Designing a minibinder for isopentenyl-diphosphate delta-isomerase

The target was isopentenyl-diphosphate delta-isomerase.

Target sequence: MNQPEVILVTEFDEAIGTMEKMEAHRRGLLHRAFSVFILNEAGDILLQQRAMGKYHSPGLWTNACCSHQFPGETTADAAHRRLMEEMGFDCPLEEIFAFTYRTAFDNGLVEHEFDHVLIGTYNGAIHPDSTEVNDYRYMSASQILELMEQEPDRFTSWFHLALPRVLKHLNMSVTSAGM

Starting minibinder: QKTFSELVEKIYDLIDEGKDDEEVLEALLEELREAAKENGFFDVLELEKNSNGKYTLVIYFREKR

Here is the predicted structure of the unmutated complex.
């Protein structure tokens, strides 16, 4: 019986209430969420494969961690908590942008999220929680983009939307030094 | 022959920069729909104008069984 609450928000990310997670998804209400992207020193991106027991997108590949803030929890605190819970590590994180999206699933659930996107660098050991994460790996951006084009149904919907913007942000950070 | 990911990037570039001309966004959305049809992955793609005047992509995402 796991019924955590999420923070309902306006399109300006203003908190307007809370609701049980599954009810928010059944009603398609806009709620606060976050996505964590992790790179190693080679610049490869850490992917996780969602466990088969997840309520949507089981077995699909996605970024290192994504979840919801509890009522009263900051985005930073929630991201650090869930990264440790899901992947068994923590590292410094920086929020780089936020965006709103809506995805409907065949099971009648709707993901409607104000998604805060954070980035970090980590090169140590990874100890995933097998009830949440089936597998993990690092892959280069070019390999990921090629796989997303060739096998799009292996990746979560939000990953298709978020990754291009994350890569653009990273390119701007990398290219600021020297064309 | 733009990829799905390249089209998503272009659409969000325009939205984020405030250069969200409706005709340009709808043209890019149509290219995105064509890319999605070729993959058989996404069912419906639309632009929805939010109360703040910005656009959101709306995707129906089918889970494989």
């Amino acid at each position: 019986m796991n019924q955590p609450e999420v923070i309902l928000v306006t399109e300006f990310d203003e908190a307007i209430g809370t609701m049980e997670k599954m009810e928010a998804h059944r009603r398609g209400l806009l709620h606060r969420a976050f996505s964590v992207f992790i790179l190693n020193e080679a610049g490869d991106i850490l992917l996780q494969q969602r466990a088969m027991g997840k309520y949507h997108s089981p077995g699909l590949w996605t970024n290192a961690c994504c979840s919801h803030q509890f009522p009263g929890e900051t985005t930073a605190d929630a991201a650090h908590r869930r990264l440790m819970e899901e992947m068994g590590f923590d590292c410094p994180l920086e929020e780089i942008f936020a965006f709103t999206y809506r995805t409907a699933f065949d099971n009648g659930l709707v993901e409607h999220e104000f998604d805060h996107v954070l980035i970090g660098t980590y090169n140590g050991a990874i100890h995933p929680d097998s009830t949440e994460v089936n597998d993990y790996r690092y892959m280069s951006a070019s390999q990921i983009l090629e796989l997303m084009e060739q096998e799009p149904d292996r990746f979560t919907s939000w990953f298709h939307l978020a990754l291009p913007r994350v890569l653009k942000h990273l390119n701007m950070s990398v290219t600021s030094a020297g064309m | 022959q733009k990829t799905f990911s390249e089209l998503v990037e272009k659409i969000y570039d325009l939205i984020d920069e405030g250069k969200d001309d409706e005709e340009v966004l709808e043209a890019l959305l149509e290219e995105l729909r064509e890319a999605a049809k070729e993959n058989g992955f996404f069912d419906v793609l639309e632009l929805e104008k939010n109360s703040n005047g910005k656009y959101t992509l709306v995707i129906y995402f089918r889970e494989k069984r």

Every structure and outcome described here came from a computed prediction of the interface, not from a laboratory measurement.

Round 1 applied R65->Q to the starting design, at a terminal arginine with no stable hold on the target. Predicted binding was stronger, and this became the reference, the design to build on and compare against. The glutamine made no lasting contact either, so any benefit was probably indirect: binder E6 now met target V174, and binder E9 formed a salt bridge with target K168.

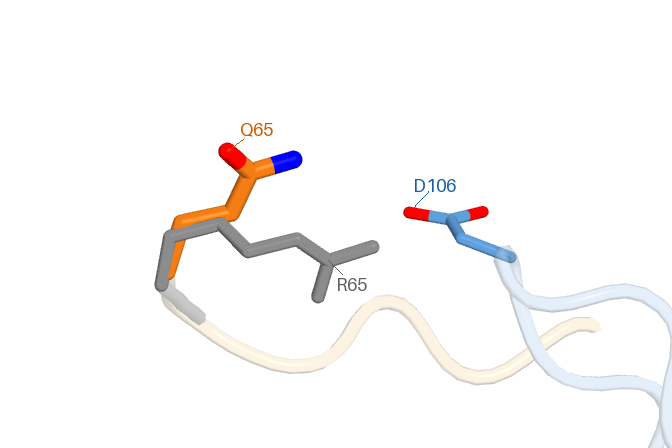
R65->Q near target D106, with the old side chain in gray, the new one in orange and target residues in blue. Throughout, dashed lines are the polar contacts of just the one model drawn; the description keeps to bonds found in a majority of the models.

Round 2 tried Y60->K in the binder's second strand, where the tyrosine rested on target A104. The replacement was expected to reduce affinity and was set aside. The lysine found no steady partner, and neighboring F61 lost target F105, suggesting that the strand sat less snugly in this design.

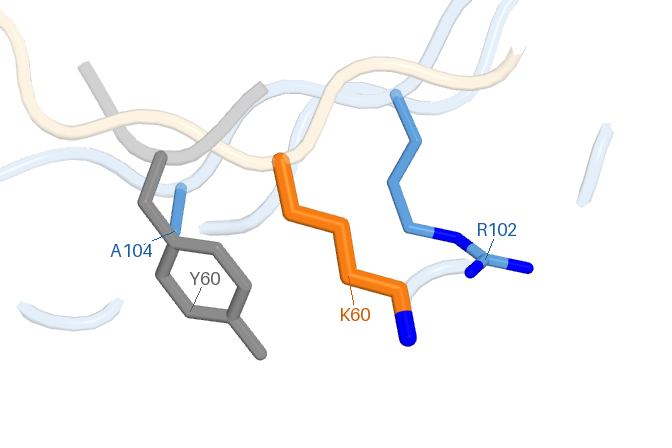
Y60->K beside target R102 and A104.

Round 3 combined E6->R + Y12->F + F42->D. In the binder's first helix, E6 touched target V174 and hydrogen-bonded to T175, while Y12 lay against target F99 and R165. Loop residue F42 leaned on target H160. The variant underperformed in silico. R6 only grazed target T175, F12 kept target R165, and D42 lost the histidine. Trading an aromatic ring for a short acid may have hurt, though its effect was not isolated.

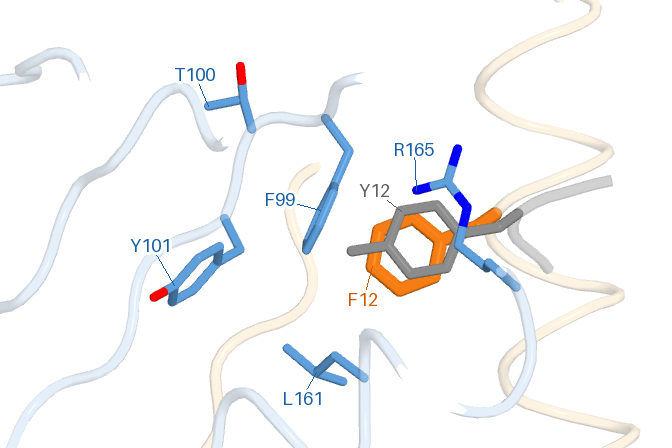
Y12->F among target F99, Y101, L161 and R165.

Round 4 tested S5->M + N52->H + I59->E. Helix residue S5 brushed target L145, M148, E149, P164 and V174, and loop residue N52 touched target F12. Strand residue I59 lay against target L161 while its backbone hydrogen-bonded to target R102 and A104. Predicted binding was much weaker, and the binder could not be placed reliably. A charge at a hydrophobic contact or crowding at position 5 could have been responsible.

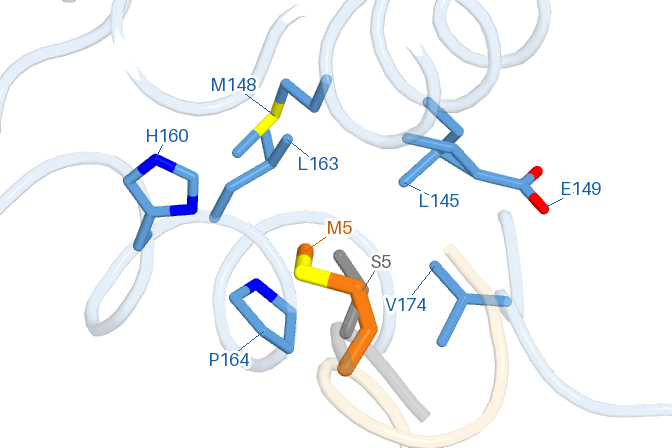
S5->M near target L145, M148, E149 and P164.

Round 5 brought Y12->F + I59->L + F61->V. Y12 touched target F99 and R165, I59 met target L161, and F61 contacted target T103, F105, T156 and S157. The combination outperformed the reference in silico and took its place. Binder F12 held on to target R165, and L59 added target T103. V61 kept target T103 and F105 and gained a backbone hydrogen bond to D106, while binder L57 gained one to target R102. The new aliphatic pair may have let the binder's strand pair with the target over a longer stretch.

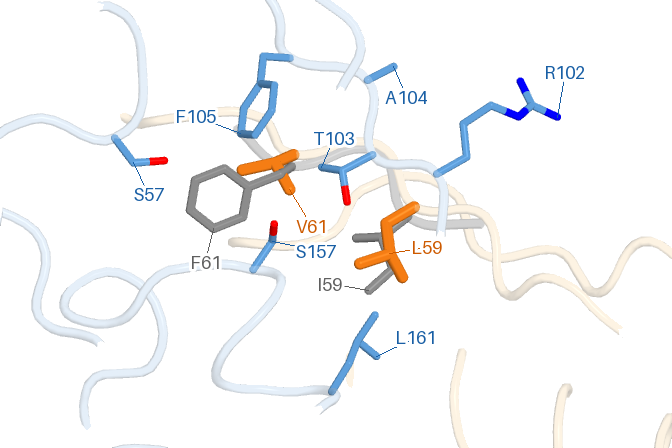
F61->V and I59->L along target R102, T103, A104, F105 and L161.

Round 6 introduced T3->R + V58->Q + L59->T. T3, just before the first helix, touched target E149, V58 touched target R102, and L59 met target T103 and L161. The set was computed to be strongly unfavorable. R3 lost its partner, whereas Q58 kept its own. T59 hydrogen-bonded to target R102 and T103 but gave up L161 and the backbone bond to A104. As in round 4, a polar side chain may have been a poor substitute for hydrophobic packing at position 59.

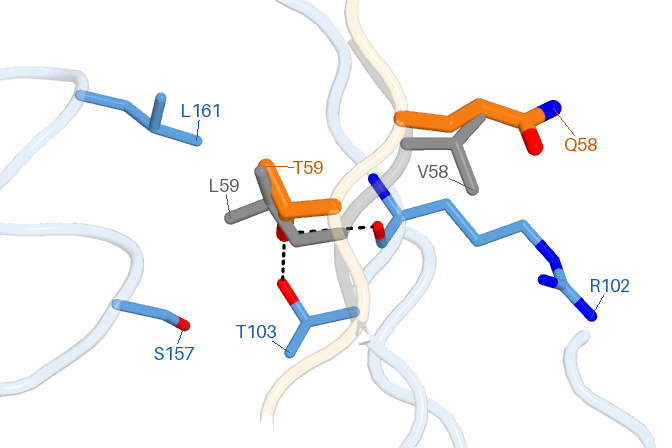
L59->T and V58->Q beside target R102, T103, S157 and L161.

Round 7 placed F4->K + S5->I + F12->W in the first helix. F4 rested on target H160 and bonded through its backbone to target E149, S5 skimmed the patch around target M148, and F12 met target R165. This variant underperformed badly in silico, with no dependable binding arrangement. Losing the ring at position 4 or adding bulk at 5 and 12 were plausible causes.

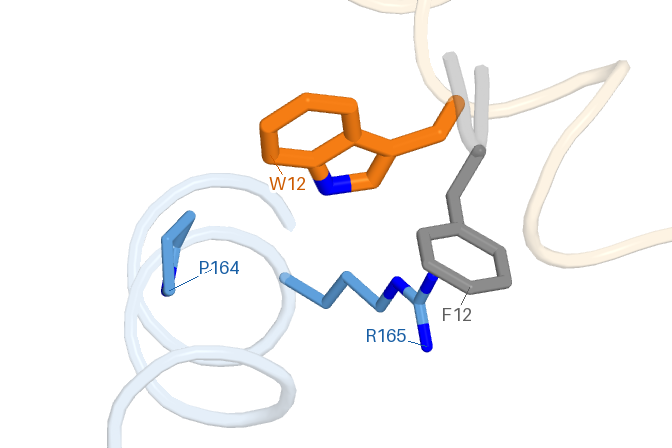
F12->W next to target P164 and R165.

Round 8 tried K10->W, at a helix position with no regular target contact. Predicted binding was far weaker. The tryptophan did not engage the target either, yet binder V58 lost target R102, and V61 lost target F105 and its backbone bond to D106. The local contacts did not explain these distant losses.

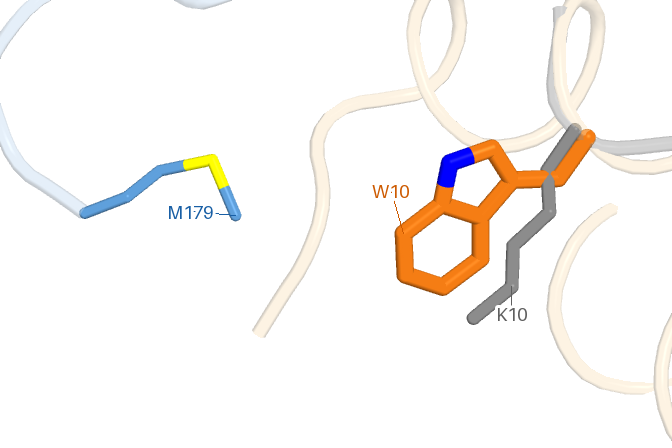
K10->W with target M179.

Round 9 combined E6->I + D13->Y + T56->L. On the helix, E6 hydrogen-bonded to target T175 and D13 formed a salt bridge with target K168. On the second strand, T56 touched target T100 and Y101. Together the replacements were expected to reduce affinity sharply. I6 met target V174, Y13 lay against target K168, and L56 kept only target T100. Both polar links were gone, as was the backbone bond from binder L57 to target R102, and any of these losses could have mattered.

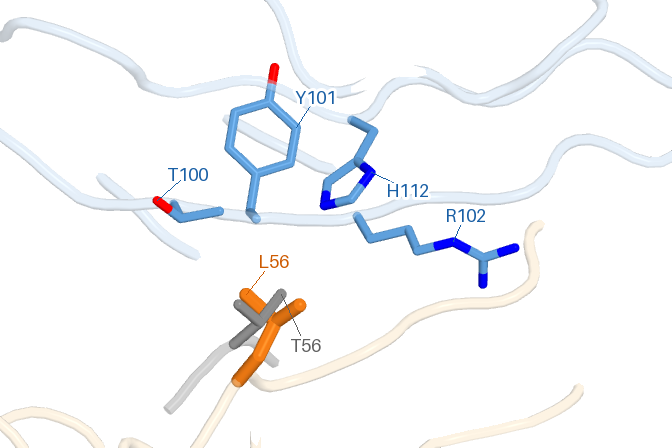
T56->L near target T100, Y101, R102 and H112.

Round 10 made the single replacement F42->H, at the loop phenylalanine resting on target H160. It was computed to be highly unfavorable. The new histidine made no stable contact, and binder T56, L57 and L59 each lost an interaction. Although binder F41 picked up target H160 and Y60 reached target R102, the loop apparently needed the larger, more hydrophobic ring.

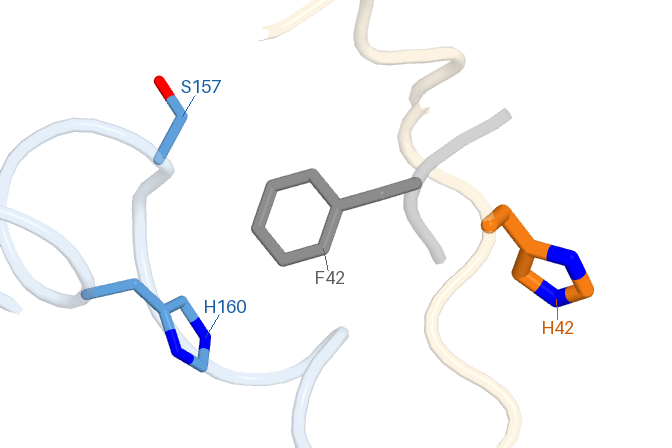
F42->H beside target S157 and H160.

Round 11 tested E48->K + V61->K + E63->K. E48, in the first strand, formed a salt bridge with target R102, V61 sat against target T103 and F105, and loop residue E63 grazed target S57, F105 and D106. Predicted binding came out much weaker. K63 engaged target D106, but K48 lost the salt bridge and K61 kept only its backbone bond to target A104. Positive charge probably suited neither the nearby arginine nor the nonpolar surface that valine had covered.

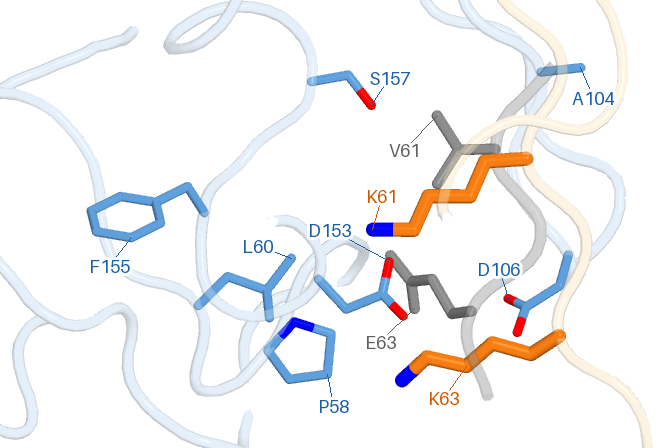
V61->K and E63->K near target P58, L60, A104 and D106.

Round 12 added a hydroxyl through F4->Y, where the ring met target H160 and the backbone bonded to target E149. The variant underperformed by a wide margin in silico. Y4 kept the histidine contact but lost the backbone bond, and binder V61 lost its bond to target D106. The hydroxyl may have been hard to accommodate without shifting the binder.

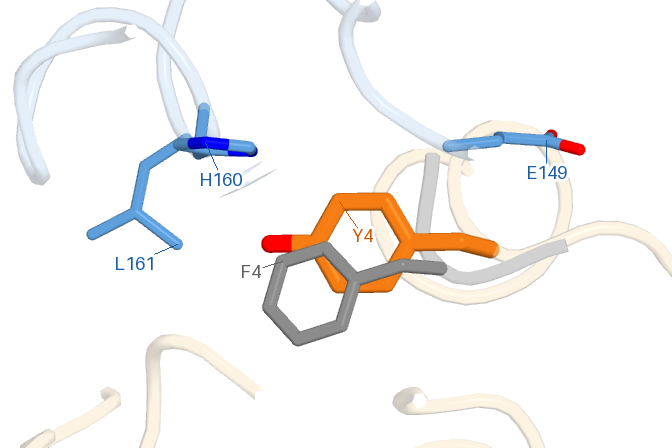
F4->Y among target E149, H160 and L161.

Round 13 brought F41->V + N50->Q + V61->K. Loop residue F41 touched target L60, P152 and D153, N50 in the first strand met target E11, and V61 covered target T103 and F105. The trio was expected to reduce affinity greatly, and no trustworthy complex emerged. Lysine at 61 was again a suspect, as was the loss of the ring at 41.

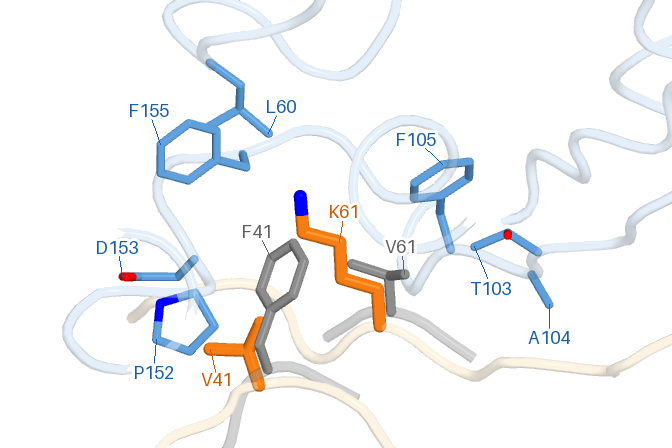
V61->K and F41->V near target L60, T103, F105, P152 and D153.

Round 14 tried E9->Y, at a helix glutamate lying against target K168 and V174. This replacement was expected to enhance affinity and was carried into the reference. Y9 kept both partners and added target P164, probably because its broad ring covered more of this largely nonpolar patch. Binder D16 also gained a salt bridge with target K168. Binder F4 lost its backbone bond to target E149, which suggested that the same loss could not alone explain round 12.

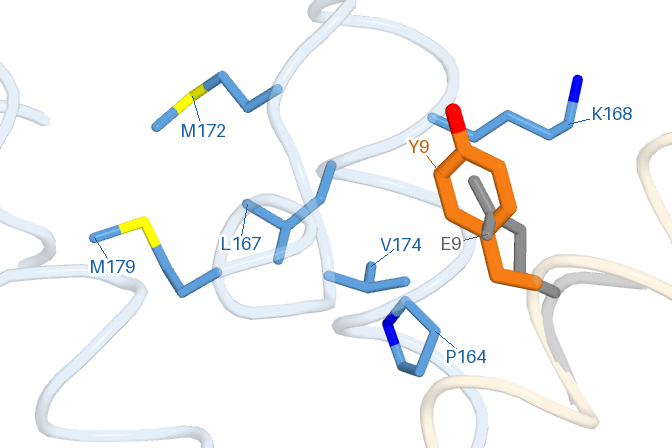
E9->Y beside target P164, K168 and V174.

Round 15 combined Y9->L + R33->Q + F42->Y. Y9 covered target P164, K168 and V174, R33 in the second helix had no steady target partner, and F42 touched target H160. Predicted binding was far weaker. Yet L9 kept the tyrosine's partners and added target R165, and Y42 still met the histidine, so these contacts offered little explanation. Ring shape at 9 or the added polarity at 42 may have mattered.

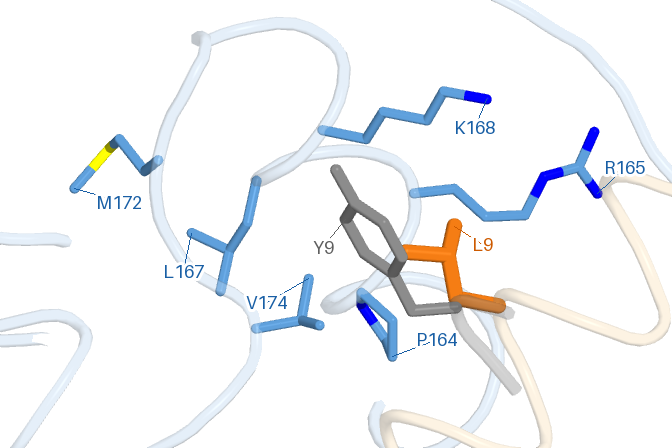
Y9->L among target P164, R165, K168 and V174.

Round 16 tested T56->M, where the threonine touched target T100 and Y101. It was computed to be very unfavorable. Methionine kept both contacts and reached target R102, but binder D13 and D16 lost interactions with target K168. Leucine here had also been part of a losing design, so the position may have preferred threonine's compact, beta-branched shape, which suits strands.

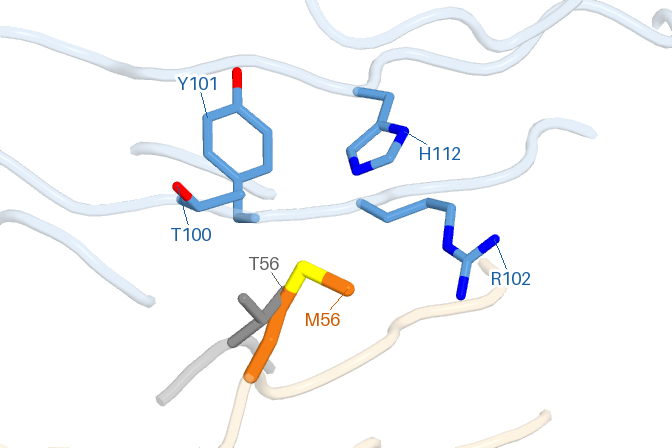
T56->M beside target T100, Y101, R102 and H112.

Round 17 introduced L57->F + Y60->K + K64->R. L57 touched target L161 and shared a backbone bond with R102, Y60 met target A104 and hydrogen-bonded to D106, and K64 in the tail had no lasting contact. The variant outperformed the reference in silico, and all three replacements were kept. F57 retained the leucine's contacts and added target F99, Y101 and a backbone bond to T100. K60 held target A104, unlike in round 2, and R64 brushed target D153. The new aromatic packing was the likeliest benefit, although F57 was never tested alone.

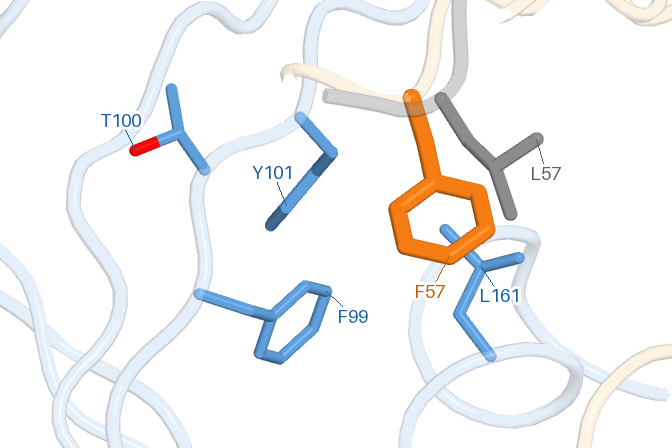
L57->F among target F99, T100, Y101 and L161.

The round 17 design was the best overall, with predicted binding much stronger than at the start and a confidently modelled interface. It carried E9->Y + Y12->F + L57->F + I59->L + Y60->K + F61->V + K64->R + R65->Q.

Final sequence: QKTFSELVYKIFDLIDEGKDDEEVLEALLEELREAAKENGFFDVLELEKNSNGKYTFVLKVRERQ

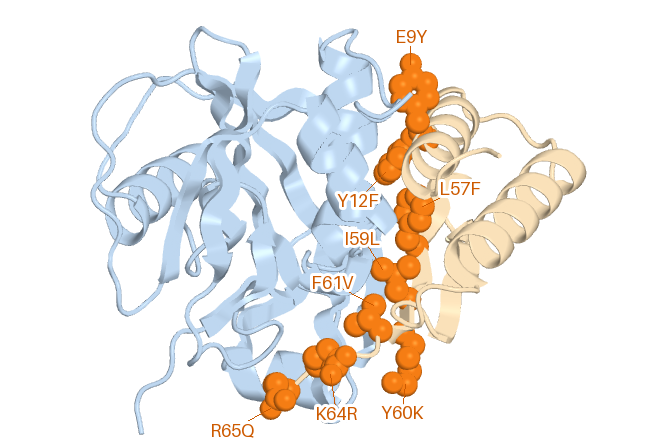
The final complex, with the target in pale blue, the binder in pale orange and side chains that differ from the start as orange spheres.

Against this target, the predictions favored a binder strand that paired its backbone with target T100, R102 and A104 and covered the adjacent surface with hydrophobic side chains. The best arrangement had binder F57 against target F99 and Y101, L59 against target L161, and V61 against target T103 and F105, with a compact threonine at 56. On the binder's helix, they favored tyrosine at 9 over target P164, K168 and V174, and phenylalanine at 4. The best design also kept loop phenylalanines at 41 and 42 against target P152 and H160, acids at 13 and 16 facing target K168 and R165, and an acid at 48 facing target R102.

The predictions disfavored tyrosine at binder position 4, tryptophan at 10, histidine at 42 and methionine at 56, each tested alone. Polar residues at 59, lysine at 61, larger residues at 5 and loss of the acids at 6, 13 or 48 also looked worth avoiding, though that evidence came only from combined replacements.